# Interface mutations in a 75-residue minibinder against a bacterial TIM barrel domain

The target is a xylose isomerase-like TIM barrel domain-containing protein from Bacteria; the sequence used may be one domain of it.

Target sequence: MGIKCDPANLHHAGWDYIEFLWRHGGRITHMHIKEHLYHAGALIAQPAAGMGSIHWGQVFCFLHEHCYQGYLVIEPHGERWTRDDLRYRGVTLSTRYIEQFLT

The site combines three surfaces. A target strand, Tyr71 to Ile74, offers its backbone for pairing. Beside it lie the loop Tyr68 to Gly70 and a greasy patch of Phe60, Leu63, His64 and Leu102. On the other side, a helix presents Arg87, Tyr88, Val91, Thr92, Thr95, Arg96 and Glu99, a mixture of charged and apolar side chains.

Starting binder: GRASASERDSRVAIPPTQGRTLEMRVVDADDNVLLAARARRRDGRKEVSVDITAPDNEFARRAAELFRERVRRWQ

Modelled complex:
């Protein structure tokens, strides 16, 4: 029994991912670090974490309050960030970005 | 084998706590572990273990390089 949390997917589907984490973060067993960048209401890129519209500080606030012990999964997405050197650079950038929130 | 397909679907997994150990995994879409990396401090030294089960997989090799960089910063 477990709940997967992908904040970017929740946000894209119109859900309040911060309220979800606040109310249900203690039940999460899988956490995906996926980034969406919006401009003028359109999703125009899926870059490294920290380069887009997801409020990662708020996400990690509740992961810490709920003592989340599962993995943080970084999977490349999007047309450009899954190709060539961006695929590898994106993982490096995402990892470096989220390290600020780890203890 | 099928490195290109597995490589494209591969992902990095790290735990949210780093205090006593540093850990990183790479898994493919079928949850096969392509890289398992761990470090811990012992007797004033960093003990590092990097096990690559798919050494021809470039994603896993680049993740191993990333892990070694993380260990250097982990002071």

The binder's strand 1 (Arg11 to Pro15) lies along the target strand, with backbone hydrogen bonds from Val12 to Ile74 and from Ile14 to Leu72. Its helix 1 (including Glu58 to Arg73) covers the target helix. Each mutant below is compared with the incumbent, the best design so far, and replaces it only if predicted to bind better. Structures and outcomes alike are model-based predictions, and no experiment has tested them.

## 1. Glu7Ser

Glu7 sits in the binder loop before strand 1, where it makes only slight contact with the target's Arg87.

As a result of Glu7Ser, predicted affinity toward the target is lost, by a large margin. The incumbent stays.

Ser7 instead lightly touches the target's Glu75. A likely factor is charge: glutamate can attract Arg87, and neutral serine cannot. The modelled contact is so slight, however, that it hardly accounts for a drop this large.

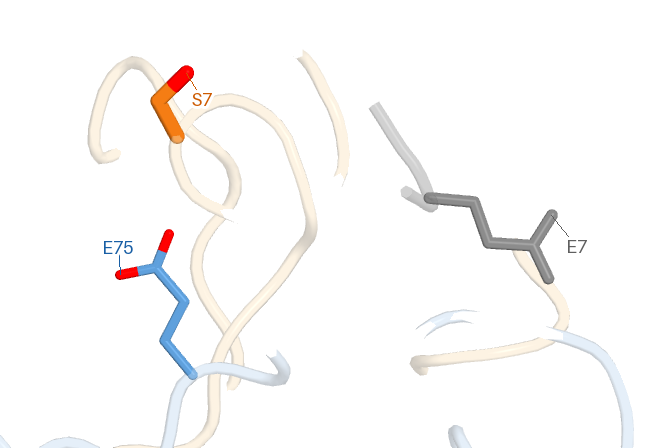
Close-up of Glu7Ser with the old binder laid onto the new pose: old side chain gray, new one orange, and the target's Glu75 blue. Dashes in these pictures mark polar contacts in a single prediction; the description keeps to bonds found in a majority of the models.

## 2. Glu7Lys, Ser10Thr, Leu66Ile and Arg73Thr

This mutant changes two loop residues and two on helix 1. Glu7 and Ser10 touch the target only lightly. Leu66 packs against the target's Thr92 and Thr95, while Arg73 forms a salt bridge with Glu99, although it also sits near the like-charged Arg96.

Swap in all four mutations and the binder ends up, by prediction, far weaker. The incumbent stays.

Lys7 now packs on Thr82, Thr10 still makes only light contact, and Ile66 shifts to Val91 and Thr92. Thr73 has no steady target contact, and the binder's Glu69 loses its salt bridge with Arg96. Lost charge pairing along the helix probably contributes, but the four mutations cannot be separated.

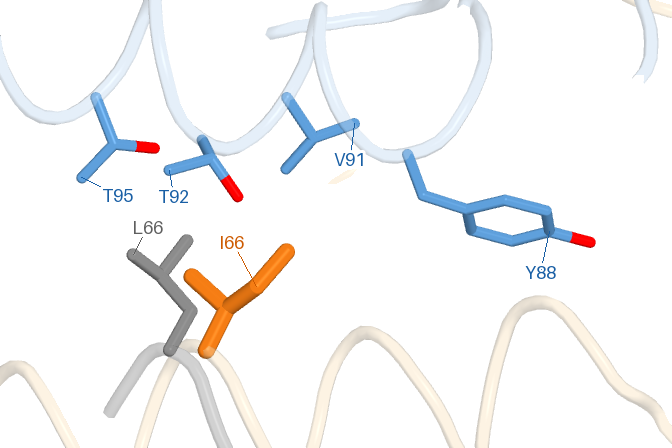
Close-up of Leu66Ile with the target's Tyr88, Val91, Thr92 and Thr95.

## 3. Arg11Glu, Pro16Arg, Glu58Ile and Phe59Leu

Arg11, on strand 1, packs against the target's Val73 and Glu75. Pro16, in the loop after that strand, packs on Tyr68, Gln69 and Leu72. On helix 1, Glu58 packs on Tyr88, and Phe59 covers Pro76, Arg87, Tyr88 and Val91.

Probably, this combination leaves the binder holding the target far less tightly, according to the model. The incumbent stays.

The mutant has no reliable predicted pose, so its new contacts cannot be read. One plausible contributor is Arg11Glu, which puts a negative charge where the incumbent has a positive one near Glu75. The blame cannot be assigned to any single mutation.

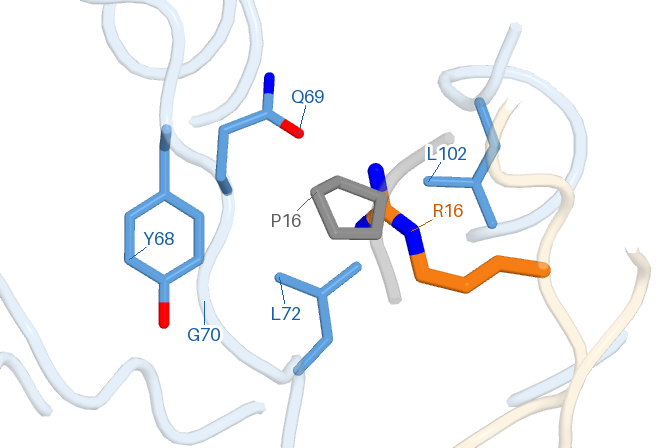
Close-up of Pro16Arg, the variant laid onto the earlier design's pose, with the target's Tyr68, Gln69, Gly70, Leu72 and Leu102.

## 4. Pro16Met

The same loop position is now changed alone. Pro16 packs on the target's Tyr68, Gln69 and Leu72.

Predicted target affinity of Pro16Met versus the incumbent: higher. This mutant becomes the new incumbent.

Met16 keeps those three contacts and extends to Phe60, Leu63 and His64, and its backbone hydrogen-bonds with Gly70. Elsewhere, the binder's Arg11 gains a salt bridge with Glu75. The likely reason is that a longer, apolar side chain fills more of this greasy patch than proline does.

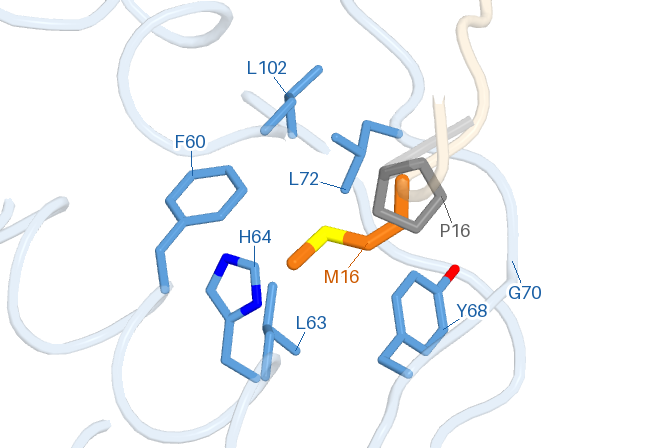
Close-up of Pro16Met with the target's Phe60, Leu63, His64, Tyr68, Gly70, Leu72 and Leu102.

## 5. Ala13Glu

Ala13 is in the middle of strand 1 and packs on the target's Tyr71.

The model's guess is that Ala13Glu leaves binding about unchanged. The incumbent stays.

Glu13 still packs on Tyr71. The Arg11 salt bridge with Glu75 disappears, as does the packing of Met16 on Leu63, yet the predicted affinity barely responds. The position appears to tolerate a larger, charged side chain.

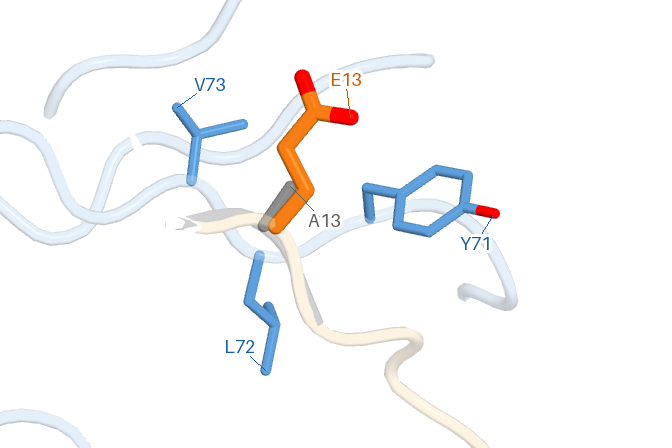
Close-up of Ala13Glu with the target's Tyr71, Leu72 and Val73.

## 6. Ile52Ser

Ile52 is on the binder's strand 4 and has no steady contact with the target.

The takeaway for Ile52Ser is that predicted binding holds about steady. The incumbent stays.

Ser52 has no steady target contact either, which fits the absence of a clear effect. The result says little about whether serine suits the binder's own fold.

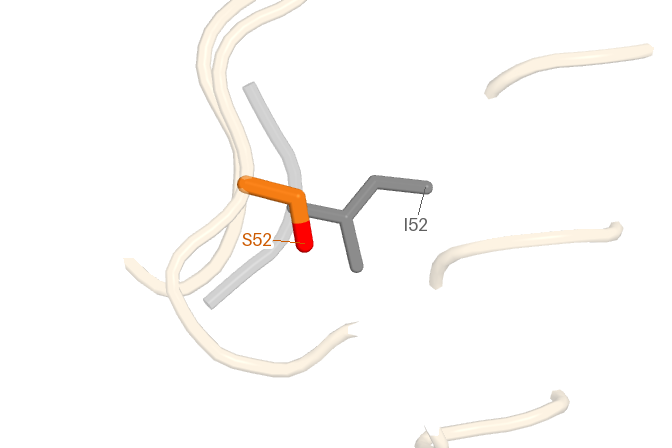
Close-up of Ile52Ser, where no target residue is close enough to be drawn.

## 7. Val12Ile

Val12, on strand 1, pairs with the target's Ile74 through backbone hydrogen bonding, and its side chain packs on Ile74 and Val91.

As a result of Val12Ile, affinity toward the target is neither clearly gained nor lost in the prediction. The incumbent stays.

Ile12 keeps the backbone pairing and the packing on Val91, while the Arg11 salt bridge with Glu75 is again absent. The two side chains are both apolar and differ little in size, which probably explains the similar result.

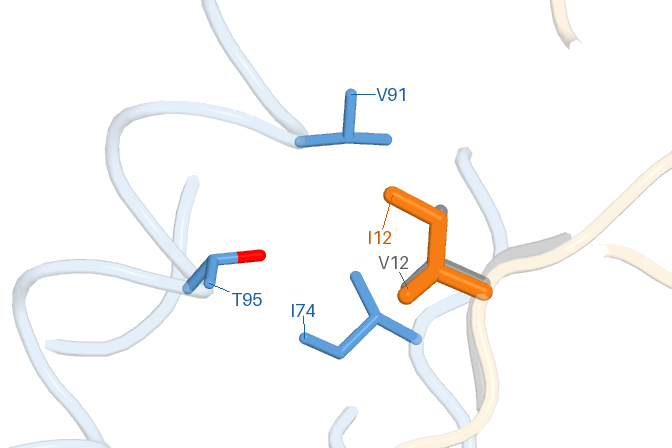
Close-up of Val12Ile with the target's Ile74, Val91 and Thr95.

## 8. Thr17Ser

Thr17, in the loop after strand 1, hydrogen-bonds to the target's Gln69.

Swap in Thr17Ser and the binder is expected to end up binding much like the incumbent, which stays.

Ser17 only grazes Gln69, while the binder's Glu7 gains a hydrogen bond to Tyr88. Serine retains a hydroxyl group but loses a methyl. The new bond at Glu7 may offset the lost one, though the contacts do not prove it.

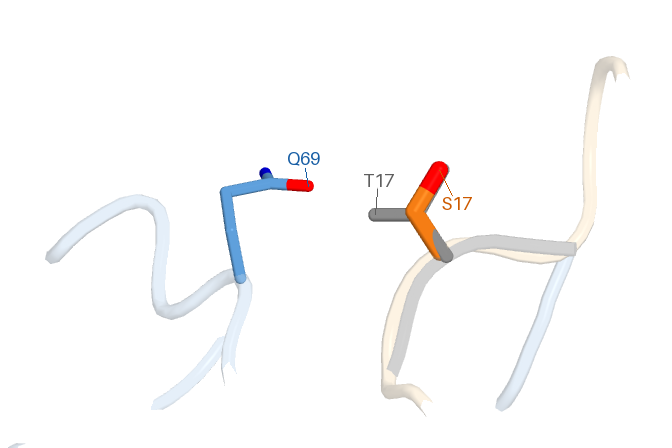
Close-up of Thr17Ser with the target's Gln69.

## 9. Ile14His, Met16Glu, Gly19Ser and Arg62Met

Ile14, on strand 1, pairs with the target's Leu72 through its backbone and packs on Leu72 and Ile98. Met16 fills the patch around Phe60, Leu63 and His64. Gly19 lies lightly against Thr103, and Arg62, on helix 1, packs on Tyr88.

Probably, the four mutations together leave the binder gripping the target far less tightly, the model suggests. The incumbent stays.

No trustworthy pose is predicted, so the new contacts are unknown. Placing a charged glutamate in the apolar patch used by Met16 is a plausible contributor, but the other three mutations may matter as much.

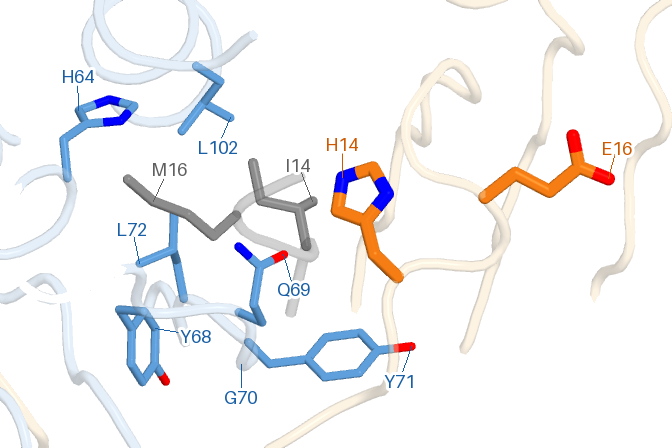
Close-up of Met16Glu and Ile14His, the variant laid onto the earlier design's pose, with the target's His64, Tyr68, Gln69, Gly70, Tyr71, Leu72 and Leu102.

## 10. Glu58Ile

Glu58, near the start of the binder's helix 1 interface, makes slight contact with the target's Tyr88 in the incumbent.

Predicted target affinity of Glu58Ile versus the incumbent: lower. The incumbent stays.

Ile58 actually packs more fully on Tyr88, while the binder's Arg25 loses its packing on Tyr71. The contacts therefore do not clearly explain the drop. The case shows that added apolar contact does not guarantee a better prediction.

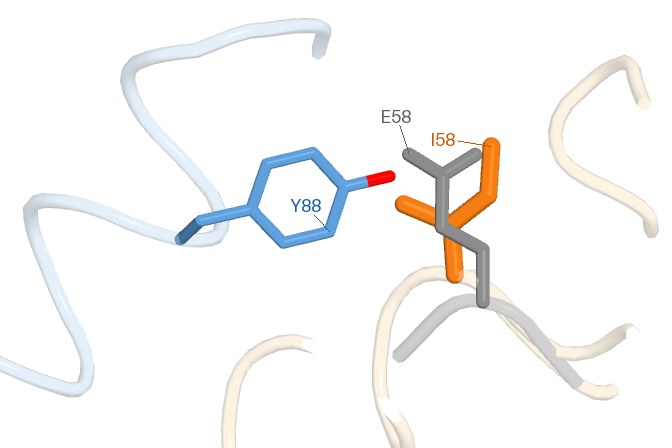
Close-up of Glu58Ile with the target's Tyr88.

## 11. Phe59Trp

Phe59, also on helix 1, packs on the target's Pro76, Arg87, Tyr88 and Val91.

The model's guess is that Phe59Trp weakens binding. The incumbent stays.

Trp59 keeps Tyr88 and Val91 but loses Pro76 and Arg87, and the Arg11 salt bridge with Glu75 is lost as well. Both side chains are aromatic, so size is the likelier issue: the bulkier tryptophan seems to fit this spot less well.

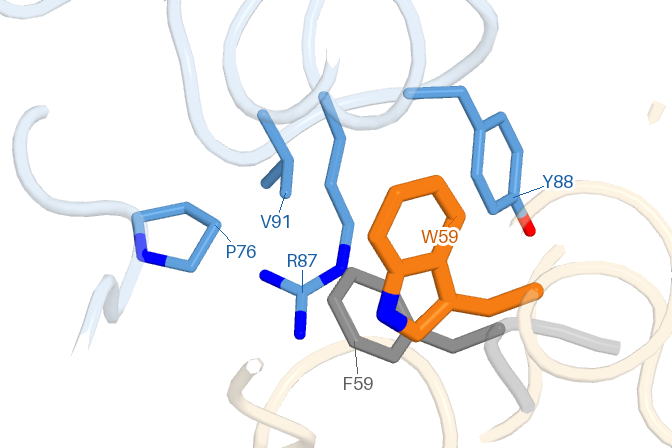
Close-up of Phe59Trp with the target's Pro76, Arg87, Tyr88 and Val91.

## 12. Arg11Trp, Ile14Leu, Pro15Tyr and Arg73Asn

Three of these mutations fall on strand 1. Arg11 packs on the target's Val73 and Glu75 and forms a salt bridge with the latter; Ile14 pairs with Leu72 and packs on Ile98; Pro15 packs on Tyr71. On helix 1, Arg73 forms its salt bridge with Glu99.

The takeaway for this combination is that predicted binding deteriorates badly. The incumbent stays.

Trp11 moves to Val91, Leu14 packs on Tyr71 without the backbone pairing to Leu72, and Tyr15 reaches Leu102. Asn73 has no steady contact, and Met16 no longer packs on Gln69 or Leu72. Losing strand pairing and a salt bridge together plausibly hurts, but no single mutation can be blamed.

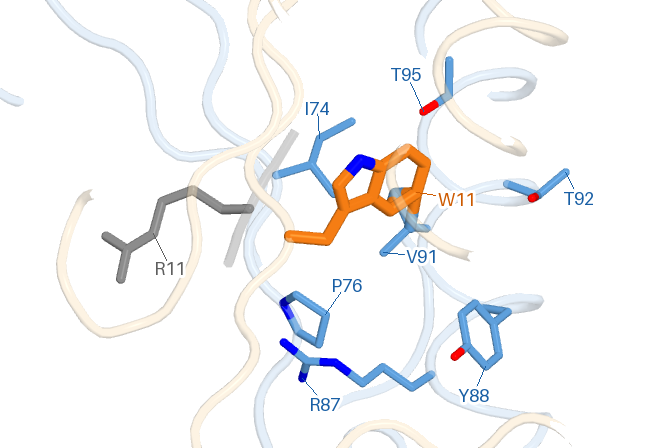
Close-up of Arg11Trp with the target's Ile74, Pro76, Arg87, Tyr88, Val91, Thr92 and Thr95.

## 13. Ser10His, Pro15Leu, Glu58Thr and Arg70Lys

Ser10, in the loop before strand 1, makes a hydrogen bond to the target's Arg87 through its own backbone. Pro15 packs on Tyr71, and Glu58 lightly touches Tyr88. Arg70, on helix 1, packs on Thr95 and Glu99 and forms a salt bridge with Glu99.

As a result of these four mutations, much of the affinity toward the target is predicted to be lost. The incumbent stays.

His10 makes only light contacts, Leu15 still packs on Tyr71, and Thr58 packs on Tyr88. Lys70 touches Glu99 without a salt bridge, although lysine keeps the positive charge. Glu7 gains a salt bridge with Arg87, so the contacts are mixed and do not settle the cause.

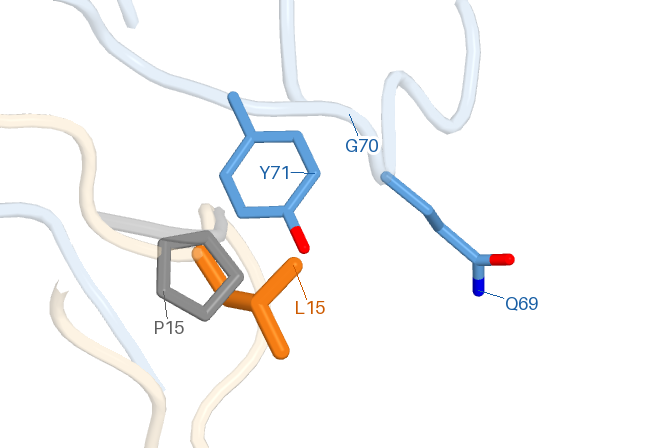
Close-up of Pro15Leu with the target's Gln69, Gly70 and Tyr71.

## 14. Asp9Gly, Ser10Asn, Ala13Glu and Gln18Arg

Asp9 lightly touches the target's Arg87, and Ser10 hydrogen-bonds to that residue through its backbone. Ala13 packs on Tyr71. Gln18, in the loop after strand 1, packs on Leu102 and Thr103.

Swap in these four mutations and the binder ends up stronger, by prediction. This mutant becomes the new incumbent.

Gly9 and Asn10 make only light contacts, and Glu13 now packs on Val73. Arg18 packs on Leu102 and hydrogen-bonds to its backbone. The unchanged Glu7 gains a salt bridge with Arg87 and a hydrogen bond to Tyr88, which may help through charge and polarity. Ala13Glu had little effect alone, so the gain probably depends on the other mutations or on the combination.

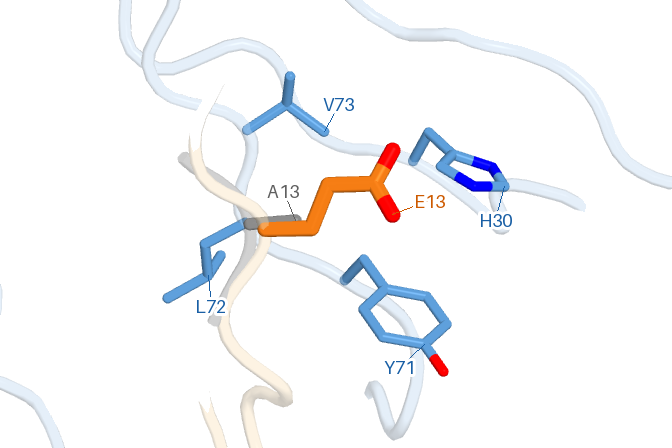
Close-up of Ala13Glu with the target's His30, Tyr71, Leu72 and Val73.

## 15. Asn32Arg

Asn32 lies in a binder loop with no steady contact with the target.

Probably, Asn32Arg leaves the binder holding the target about as tightly, in the model's view. The incumbent stays.

Arg32 finds no steady target contact either. The added positive charge seems too remote from the interface to matter much.

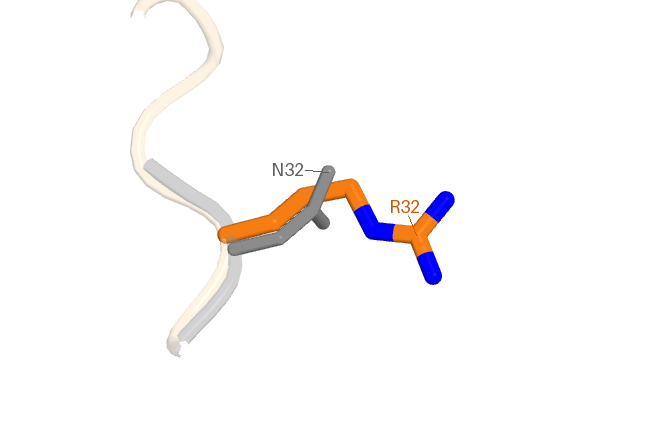
Close-up of Asn32Arg, where no target residue is close enough to be drawn.

## 16. Asn10Gln, Val12Asp, Ile14Lys and Arg73Ser

Asn10 makes light contact with the target's Glu75 and Pro76. Val12 and Ile14 supply the strand pairing to Ile74 and Leu72, with side chains on Val91 and Thr95 respectively. Arg73 again bridges to Glu99.

Predicted target affinity of this mutant versus the incumbent: far lower. The incumbent stays.

The model offers no dependable pose, so new contacts cannot be described. Putting charged side chains at two apolar strand positions is a plausible cause, but the loss of Arg73 is not separated from it.

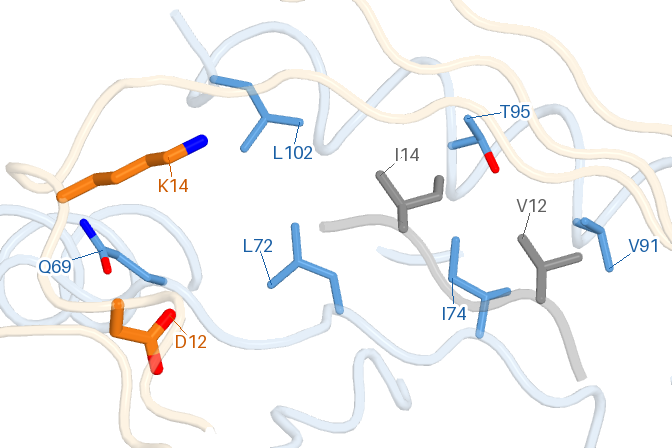
Close-up of Ile14Lys and Val12Asp, the variant laid onto the earlier design's pose, with the target's Gln69, Leu72, Ile74, Val91, Thr95 and Leu102.

## The final design

The last incumbent, from mutant 14, is the overall best. It carries Asp9Gly, Ser10Asn, Ala13Glu, Pro16Met and Gln18Arg, and is predicted to bind far better than the starting design.

Final binder: GRASASERGNRVEIPMTRGRTLEMRVVDADDNVLLAARARRRDGRKEVSVDITAPDNEFARRAAELFRERVRRWQ

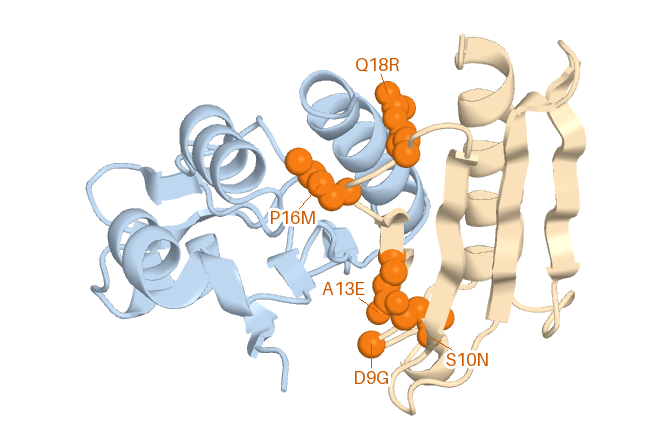
The whole final complex, with the target pale blue, the binder pale orange, and the side chains that differ from the start shown as orange spheres.

## What this target wants from a binder

The predictions favor a strand that pairs with the target's Leu72 and Ile74, with apolar side chains at binder positions 12 and 14. Valine and isoleucine perform similarly at 12; charged replacements at either position appear only in failed combinations. Position 16 has the clearest single gain: methionine suits the patch around Phe60, His64 and Leu72, whereas arginine and glutamate there occur only in combinations that fare far worse.

On the helix, phenylalanine at 59 is favored over tryptophan, and glutamate at 58 over isoleucine, though the contacts do not explain the latter. Arginines at 70 and 73 suit the target's Glu99, and glutamate at 69 suits Arg96. Every combination that removes Arg73 fares far worse, but none isolates it.

Glutamate at 7 is worth keeping near Arg87, since serine alone is predicted to be costly. Position 13 accepts alanine or glutamate, and arginine at 18 belongs to a favorable combination without proven credit of its own. The salt bridge between Arg11 and Glu75 comes and goes without tracking the outcome, so it is a poor guide by itself. Changes far from the interface, as at 32 and 52, offer little. What to avoid, on these predictions, is charge in the apolar patches, excess bulk at 59, and the loss of charge partners along the helix.